Minibinder against a helix-hairpin-helix domain from Oceanospirillales: what each edit does at the interface

Target, a helix-hairpin-helix DNA-binding motif class 1 domain-containing protein (possibly one domain of a longer protein): MKIWNTFVKAALLSIMLSAGSAFSADTPQTAVNINNASIEQLEKMNGIGASKAQAIIEYRLQHGNFAKVDDIVKVKGIGPTFLEKNRAWLSVE
Starting design, an 82-residue minibinder: SNFPYYGNFRQVRDRFVLLLYRALDAEGDKAKKRRLEGDLEDLAANMRDLLRKGKVKSPKQRAFMRHMIAIIDRMIRMIRNQ

This is the structural model for those sequences.
Amino acid sequence: MKIWNTFVKAALLSIMLSAGSAFSADTPQTAVNINNASIEQLEKMNGIGASKAQAIIEYRLQHGNFAKVDDIVKVKGIGPTFLEKNRAWLSVE
Amino acid sequence: SNFPYYGNFRQVRDRFVLLLYRALDAEGDKAKKRRLEGDLEDLAANMRDLLRKGKVKSPKQRAFMRHMIAIIDRMIRMIRNQ
């Protein structure tokens, strides 16, 4: 009887699979562009779950593009420890 | 209304995904779904405007946007029929 959630979950899956196919090749050592990455791409990063990925998306909608990788610590729930561990895999370009 | 207008594909994609997560949270809550309906209508109008004005040029991005609009339209129909 959860027709609404079944449809919404199918829509999310469809979008995440399509975005992955349309915009990104598998590049395990390639930096993630935090200004263009889809929520699926953000969620693949070590230490980022759905909540942190949503927070990144909300931040860049509200504040525009990150000017530099270090600015990711301005996102709620992301701090210097995350940045230190992931800097090599983050980009703004 | 306080609807933000988004000027490019990435921004409307990002907003769409956030609205889908709000939709999951709205399961079983008619009031949340009705508030969502307004935001869905505004976003679909924003996306159609970007397509009409040629602001999204990539064929893949245009197809992706049409897919998002189709999902939104169906969600609105579901809300109206509840």

The site is mostly helical. One side is a greasy strip on the target, running from Ile3, Trp4 and Phe7 through Val8, Ala11 and Leu12 to Ile15 and Ser18. The other side is more mixed: Asn35, Asn36 and Ile39, the acidic Glu40 and Glu43, then Gln54, Ile57, Glu58, Arg60 and Leu61. The binder covers it with helix 1, which spans both sides, and helix 3, which lies along the greasy strip. Helix 2 and the loops add contacts at the edges.

Nothing here has been made or tested in a lab: the structures are computed, and so is every statement about binding. Each variant is built on the template, meaning the best design so far, and replaces it only if it scores above it.

1. R13Q and E27Q are made on the starting design. Predicted binding is unchanged, and the template stays. Arg13, in helix 1, hydrogen-bonds to the backbone of the target's Asn36 but sits near the target's Arg60, a like charge; Gln13 gives up both and only grazes Ile15 and Ala19. Glu27, in a loop, hydrogen-bonds to the backbone of the target's Asn5. Gln27 keeps that bond, adds one to the backbone of Met1, and also packs against Trp4. The small gains and losses may simply cancel.

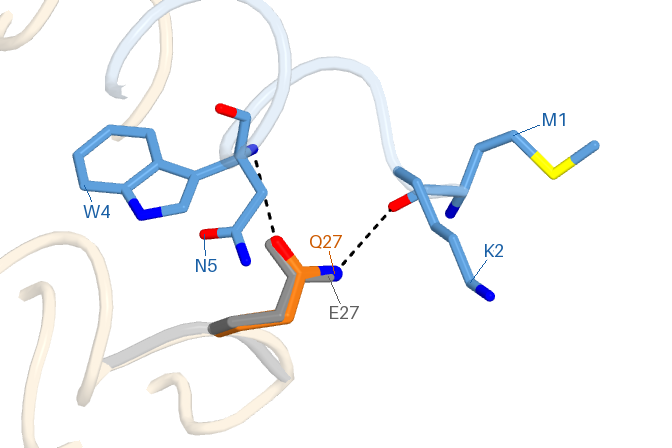
Close-up of E27Q, with the old side chain in gray, the new one in orange and the target's Met1, Lys2, Trp4 and Asn5 in blue. Throughout, dashed lines are the polar contacts of just the one model drawn; the description keeps to bonds found in a majority of the models.

2. The next variant carries P4R and R10Q. It scores above the starting design and becomes the new template. Arg10, in helix 1, hydrogen-bonds to the backbone of the target's Asn35 and to Asn65, but lies against the target's Arg60. Gln10 keeps the Asn35 bond, rests on Asn36 and leaves Arg60 alone. Losing a clash of like charges is a plausible reason for the gain. Residue 4, in a loop, has no lasting contact with the target before or after, though its share in the result isn't isolated.

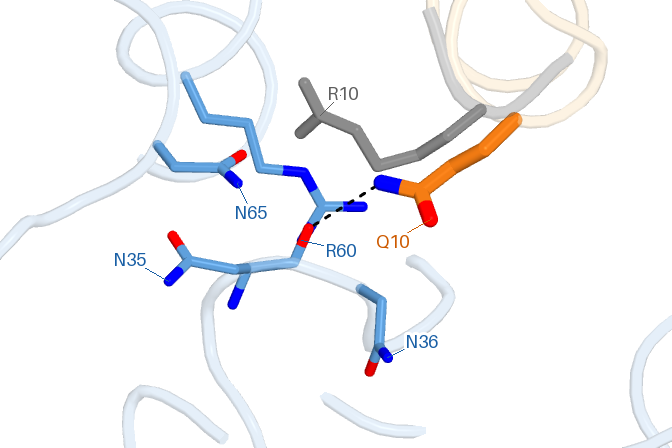
Close-up of R10Q, with the target's Asn35, Asn36, Arg60 and Asn65.

3. Y6V, L20Q and K33L go onto the new template. Predicted binding is reduced, so the template stays. Leu20, in helix 1, is buried against the target's Val8, Ala11 and Leu12, while Gln20 holds only Leu12. Tyr6, in a loop, packs against the target's Leu61, and the smaller Val6 loses it. Leu33, in helix 2, still covers Trp4 as Lys33 did. A polar side chain in a greasy pocket and a lost loop contact are both likely costs, but the variant doesn't separate them.

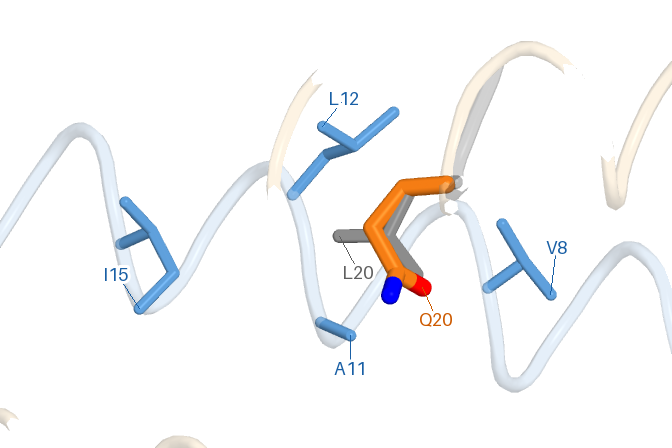
Close-up of L20Q, with the target's Val8, Ala11, Leu12 and Ile15.

4. Here the edits are Q10M and Y21L, and the variant scores below the template, which is kept. Tyr21, in helix 1, packs against the target's Leu12, Ile39 and Gln54 and hydrogen-bonds to Glu43. Leu21 has no polar group to offer Glu43 and makes only light contact with Leu12 and Gln54. Met10 still rests on Asn36 but can't replace Gln10's hydrogen bond to the backbone of Asn35. Both positions trade polar contacts for none, which probably explains the drop.

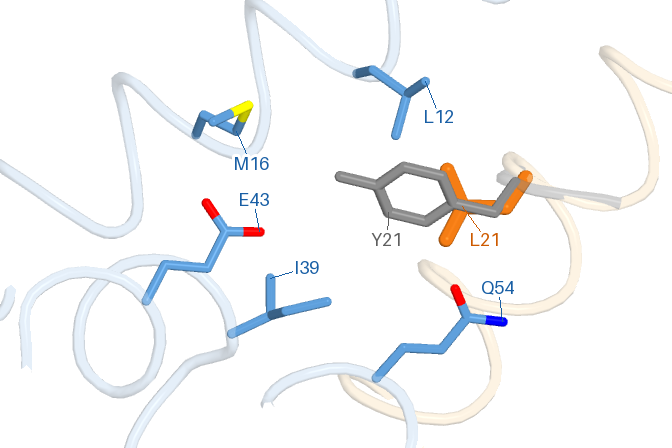
Close-up of Y21L, with the target's Leu12, Met16, Ile39, Glu43 and Gln54.

5. R13T, E27H and I79A leave predicted binding unchanged, and the template stands. In the template Arg13 only skims the target, and Thr13 settles against Phe23. His27 still touches Asn5 but loses Trp4 and the hydrogen bond to the Asn5 backbone. Ala79, in helix 3, is smaller than Ile79 yet still packs against Trp4. These look like edge positions where a modest loss is affordable.

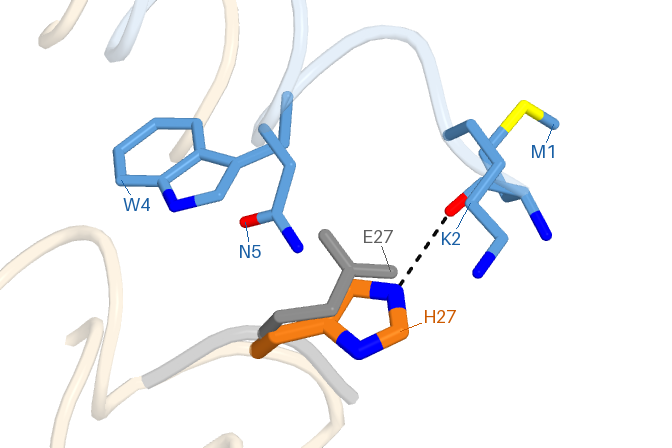
Close-up of E27H, with the target's Met1, Lys2, Trp4 and Asn5.

6. L24A, E27D and I71F come together in this variant. It ranks level with the template, which is not replaced. Leu24, in helix 1, covers the target's Val8, Lys9 and Leu12; Ala24 is too short to do more than brush Asn5 and Val8. Asp27 keeps its packing on Trp4 and Asn5 but not the backbone hydrogen bond. In helix 3, Phe71 holds Phe7 and Ala11 as Ile71 did and reaches Ser14 as well, which may offset the loss at 24.

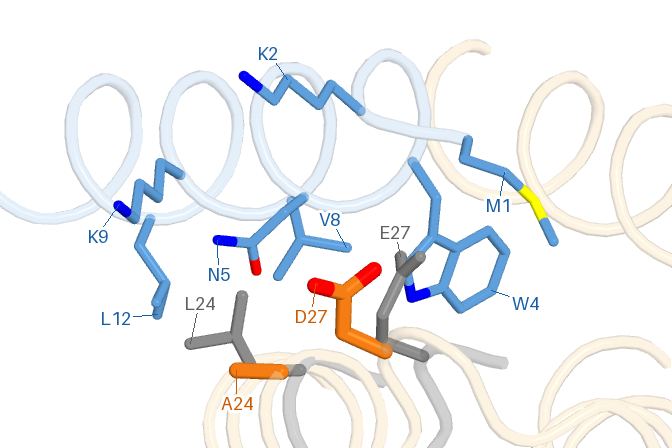
Close-up of L24A and E27D, with the target's Met1, Lys2, Trp4, Asn5, Val8, Lys9 and Leu12.

7. With Y6M, Y21W and I71M, predicted binding is reduced and the template stays. Met6 still sits against Leu61, and Met71 still covers Phe7 and Ala11. The clearer change is at 21: Trp21 packs against Ile39 and Ala50 but loses Leu12, Gln54 and the hydrogen bond to Glu43. Leaving that acidic residue unpaired is a likely cost, though three edits share the result.

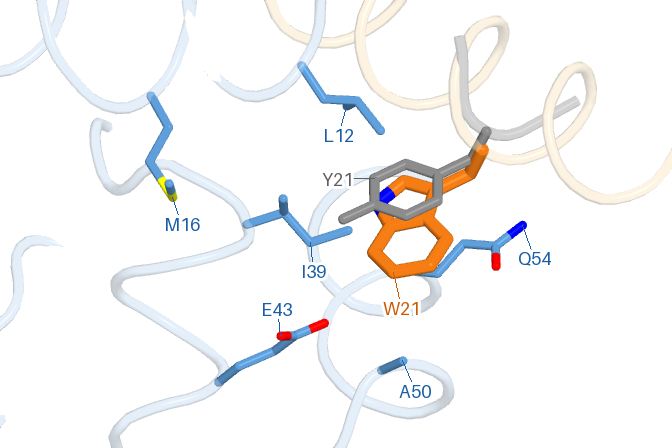
Close-up of Y21W, with the target's Leu12, Met16, Ile39, Glu43, Ala50 and Gln54.

8. V17I and Y21R are the edits, and the outcome is no real change from the template, which carries on. Arg21 keeps Ile39, gives up Leu12 and Gln54, and forms a salt bridge with the target's Glu43. Ile17, in helix 1, moves its contact from Ile39 to Ile15. Arg13 also pairs with Glu40 in this model. The new charge pairs seem to pay for the lost packing without adding more.

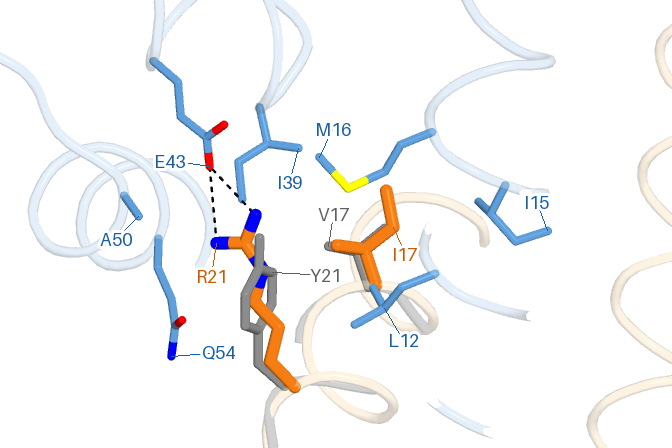
Close-up of V17I and Y21R, with the target's Leu12, Ile15, Met16, Ile39, Glu43, Ala50 and Gln54.

9. Q10F, E27L and M78L give a variant whose predicted binding is unchanged; the template remains. Phe10 rests on Asn36 but loses the hydrogen bond to the Asn35 backbone. Leu27 touches Asn5 only. Leu78, in helix 3, covers Ile3, Trp4 and Phe7 just as Met78 does, as one greasy side chain replacing another might. Arg13 picks up hydrogen bonds to the backbones of Asn36 and Ala37, which may make up for what is lost nearby.

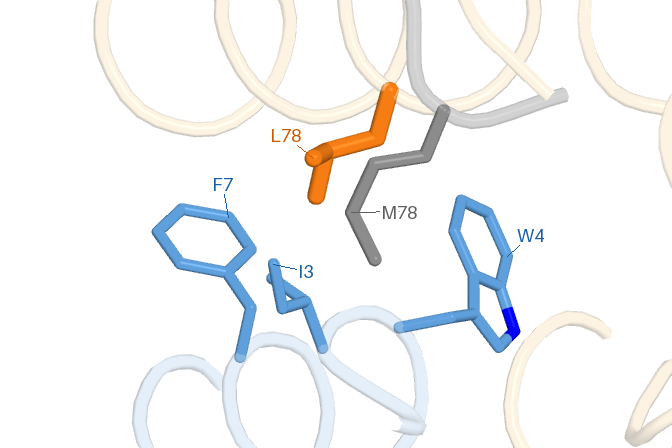
Close-up of M78L, with the target's Ile3, Trp4 and Phe7.

10. Two helix 3 edits, F64Y and M78F, leave the score about where it was, and the template is kept. Phe64 packs against the target's Ile15 and Ser18. Tyr64 does too, reaches Ala19 and Phe23, and hydrogen-bonds to the backbone of Ile15. Against that, Phe78 loses Phe7, and Met68 loses its contact with Ile15. The added and missing contacts may balance.

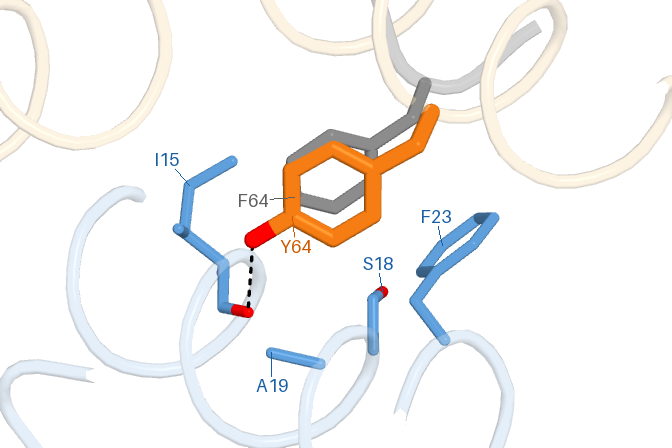
Close-up of F64Y, with the target's Ile15, Ser18, Ala19 and Phe23.

11. L18Q, E27K and I79L make a variant that scores below the template, so nothing is carried forward. Leu18, in helix 1, packs against Gln54, Ile57 and Glu58. Gln18 hydrogen-bonds to Glu58 and touches Leu61, but gives up Ile57. Lys27 has no lasting contact with the target, while Leu79 still covers Trp4. Swapping a greasy side chain for a polar one beside Ile57 is a reasonable suspect, not a proven one.

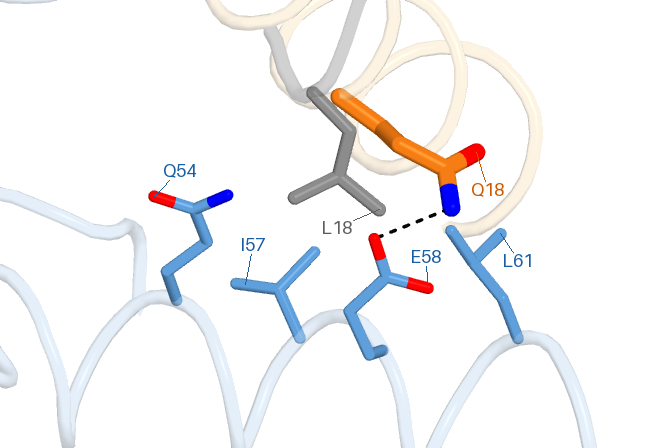
Close-up of L18Q, with the target's Gln54, Ile57, Glu58 and Leu61.

12. Y6W, L20G and Y21F are tried together. Predicted binding is reduced by a wide margin, and the template stays. Gly20 has no side chain, so the packing of Leu20 on Val8, Ala11 and Leu12 shrinks to a faint touch on two of them. Phe21 keeps Leu12 and Gln54 and gains Met16, but loses Ile39 and the hydrogen bond to Glu43. Trp6 still packs against Leu61. The hole at 20 is probably a large part of the drop, but the edits aren't separated.

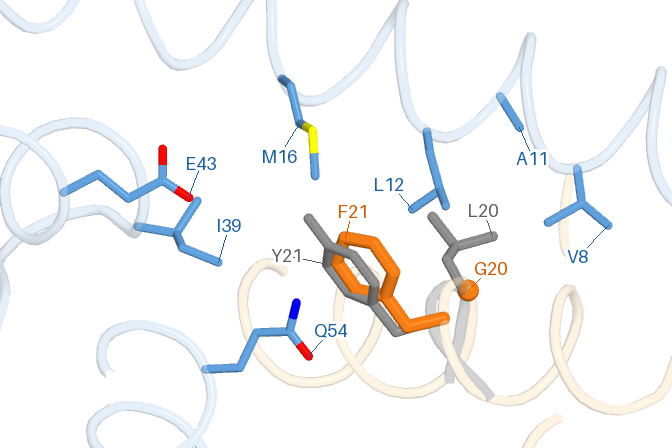
Close-up of L20G and Y21F, with the target's Val8, Ala11, Leu12, Met16, Ile39, Glu43 and Gln54.

13. This variant combines R15M, V17I and R74Q; it falls below the template, which is retained. Met15, in helix 1, gains packing on Leu61, and Ile17 touches Ile15 as well as Ile39. Gln74, in helix 3, still packs against Phe7. Only Met68's contact with Ile15 goes missing. On contacts alone this should do no worse, so the model's contacts don't explain the result.

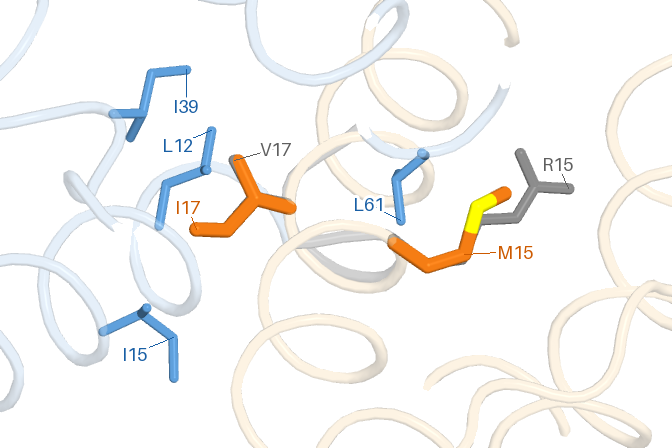
Close-up of R15M and V17I, with the target's Leu12, Ile15, Ile39 and Leu61.

14. For L24P with I71A, predicted binding is reduced and the template holds. Pro24 keeps Val8 but loses Lys9 and Leu12, and Glu27 nearby loses all its contacts with Trp4 and Asn5. Proline fits poorly inside a helix, so it may disturb this end of helix 1. Ala71 keeps Phe7 but is too small to hold Ala11, which may add to the loss.

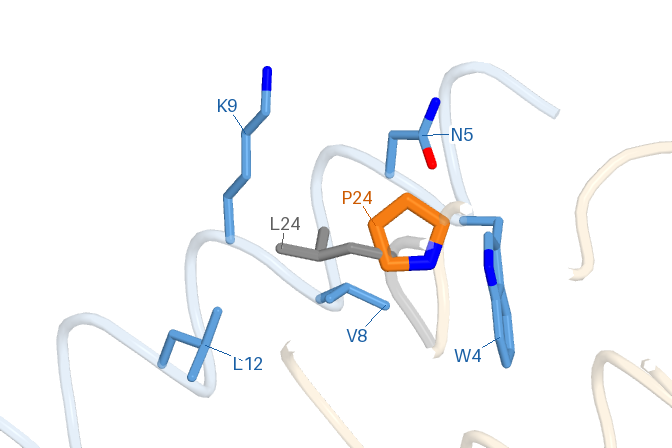
Close-up of L24P, with the target's Trp4, Asn5, Val8, Lys9 and Leu12.

15. A26L and E27R leave predicted binding unchanged, with the template still in place. Ala26, in helix 1, only brushes Trp4, whereas the larger Leu26 packs against it. Arg27 loses every lasting contact of Glu27, and Lys33 comes off Trp4. One greasy contact gained may offset those lost at the edge.

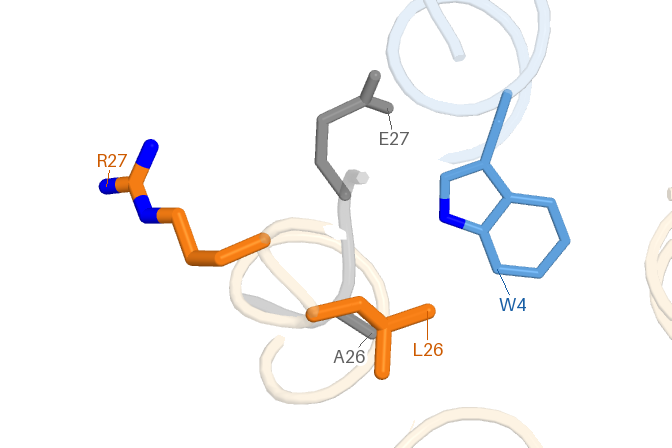
Close-up of A26L and E27R, with the old binder laid onto the new pose and the target's Trp4.

16. Y6E, F64N and I71F form a variant that scores below the template, which goes on unchanged. Glu6 loses Leu61, and Asn64 merely skims Ser18 where Phe64 had packed against Ile15 and Ser18. Phe71 keeps Phe7 and Ala11 and adds Ser14. Two polar side chains now stand where greasy ones met greasy target residues, a likely reason for the drop.

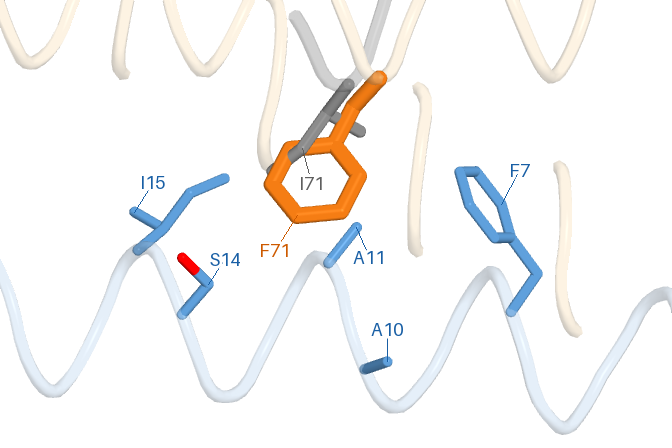
Close-up of I71F, with the target's Phe7, Ala10, Ala11, Ser14 and Ile15.

17. Y21R, Q61E and F64M are made together. Predicted binding is improved by a wide margin, and this variant becomes the new template. Arg21 again packs against Ile39 and forms a salt bridge with Glu43, in place of Tyr21's hydrogen bond. Met64 holds Ile15 and Ser18 as Phe64 did. Residue 61, in helix 3, has no lasting contact either way. Y21R brought no gain alongside V17I, so the contacts don't account for the size of this one, and no single edit can claim it.

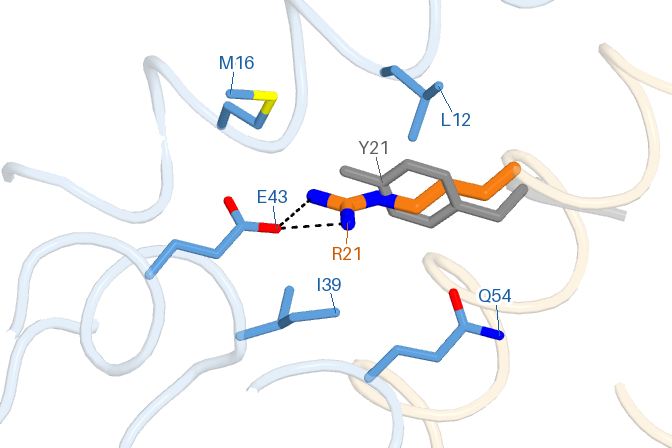
Close-up of Y21R, with the target's Leu12, Met16, Ile39, Glu43 and Gln54.

18. M68T and I79R, both in helix 3, go onto the newest template. The variant scores far below it and is not carried forward. Met68 packs against Ile15, which the shorter, more polar Thr68 scarcely reaches. Ile79 covers Trp4, and Arg79 hardly meets it. Glu27 also loses its hydrogen bond to the Asn5 backbone. Two greasy contacts weakened at once is the likely cause, in unknown shares.

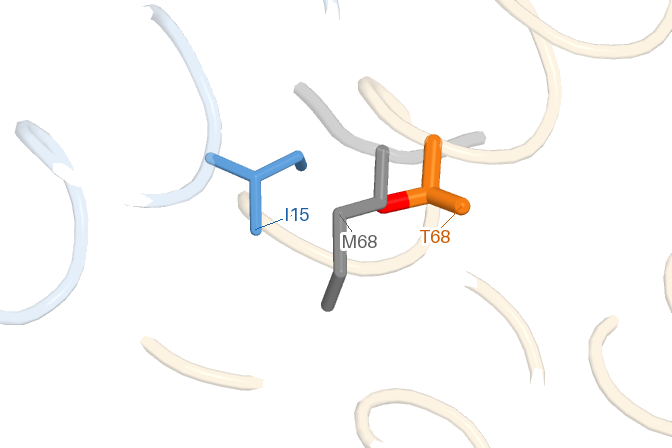
Close-up of M68T, with the target's Ile15.

The best design overall is therefore the variant from paragraph 17, which carries P4R, R10Q, Y21R, Q61E and F64M and is predicted to bind far better than the starting design: SNFRYYGNFQQVRDRFVLLLRRALDAEGDKAKKRRLEGDLEDLAANMRDLLRKGKVKSPKERAMMRHMIAIIDRMIRMIRNQ

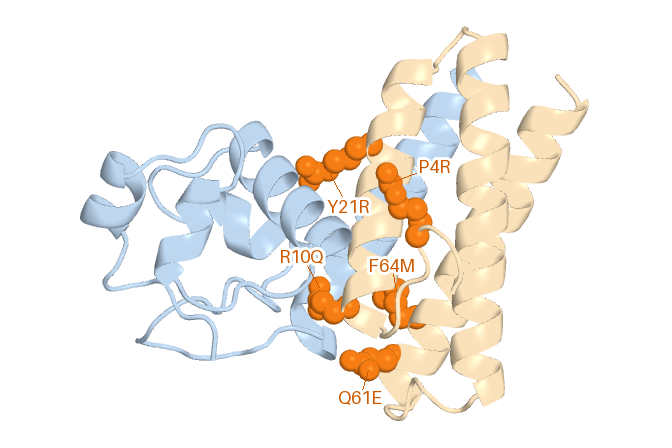
The whole final complex, with the target in pale blue, the binder in pale orange and the side chains that differ from the start as orange spheres.

What this target wants, as far as the predictions go, is a greasy core with matched charges around it. In helix 1, position 20 should be a greasy side chain that fills the space by Val8, Ala11 and Leu12; both variants without Leu20 score lower, though each carries other edits. Leu18 beside Ile57 looks similar, on one mixed trial. In helix 3, the predictions favor greasy side chains at 64, 68, 71, 78 and 79, facing the strip from Ile3 to Ser18. Size matters less at some of these: Leu or Phe is tolerated at 78, and Ala at 79. Asn at 64, Thr at 68 and Arg at 79 appear only in variants that lose.

Position 21 faces Glu43 and favors a partner for it. Arg is the only replacement there that avoids a loss, while Leu, Trp and Phe, which can't make that contact, all sit in losing variants. At position 10, near Arg60, neutral Gln seems a better choice than Arg, though P4R came with it. Asp14, never varied, keeps a salt bridge with Arg60 and is worth leaving alone. Position 27 is forgiving, since Gln, His, Asp, Leu and Arg all appear in variants that hold level. Tyr6 is less clear: every variant that changes it scores lower, even when contact with Leu61 survives, but always with other edits.

The things to avoid are polar or missing side chains against the greasy strip, proline within helix 1, and a positive charge crowding Arg60.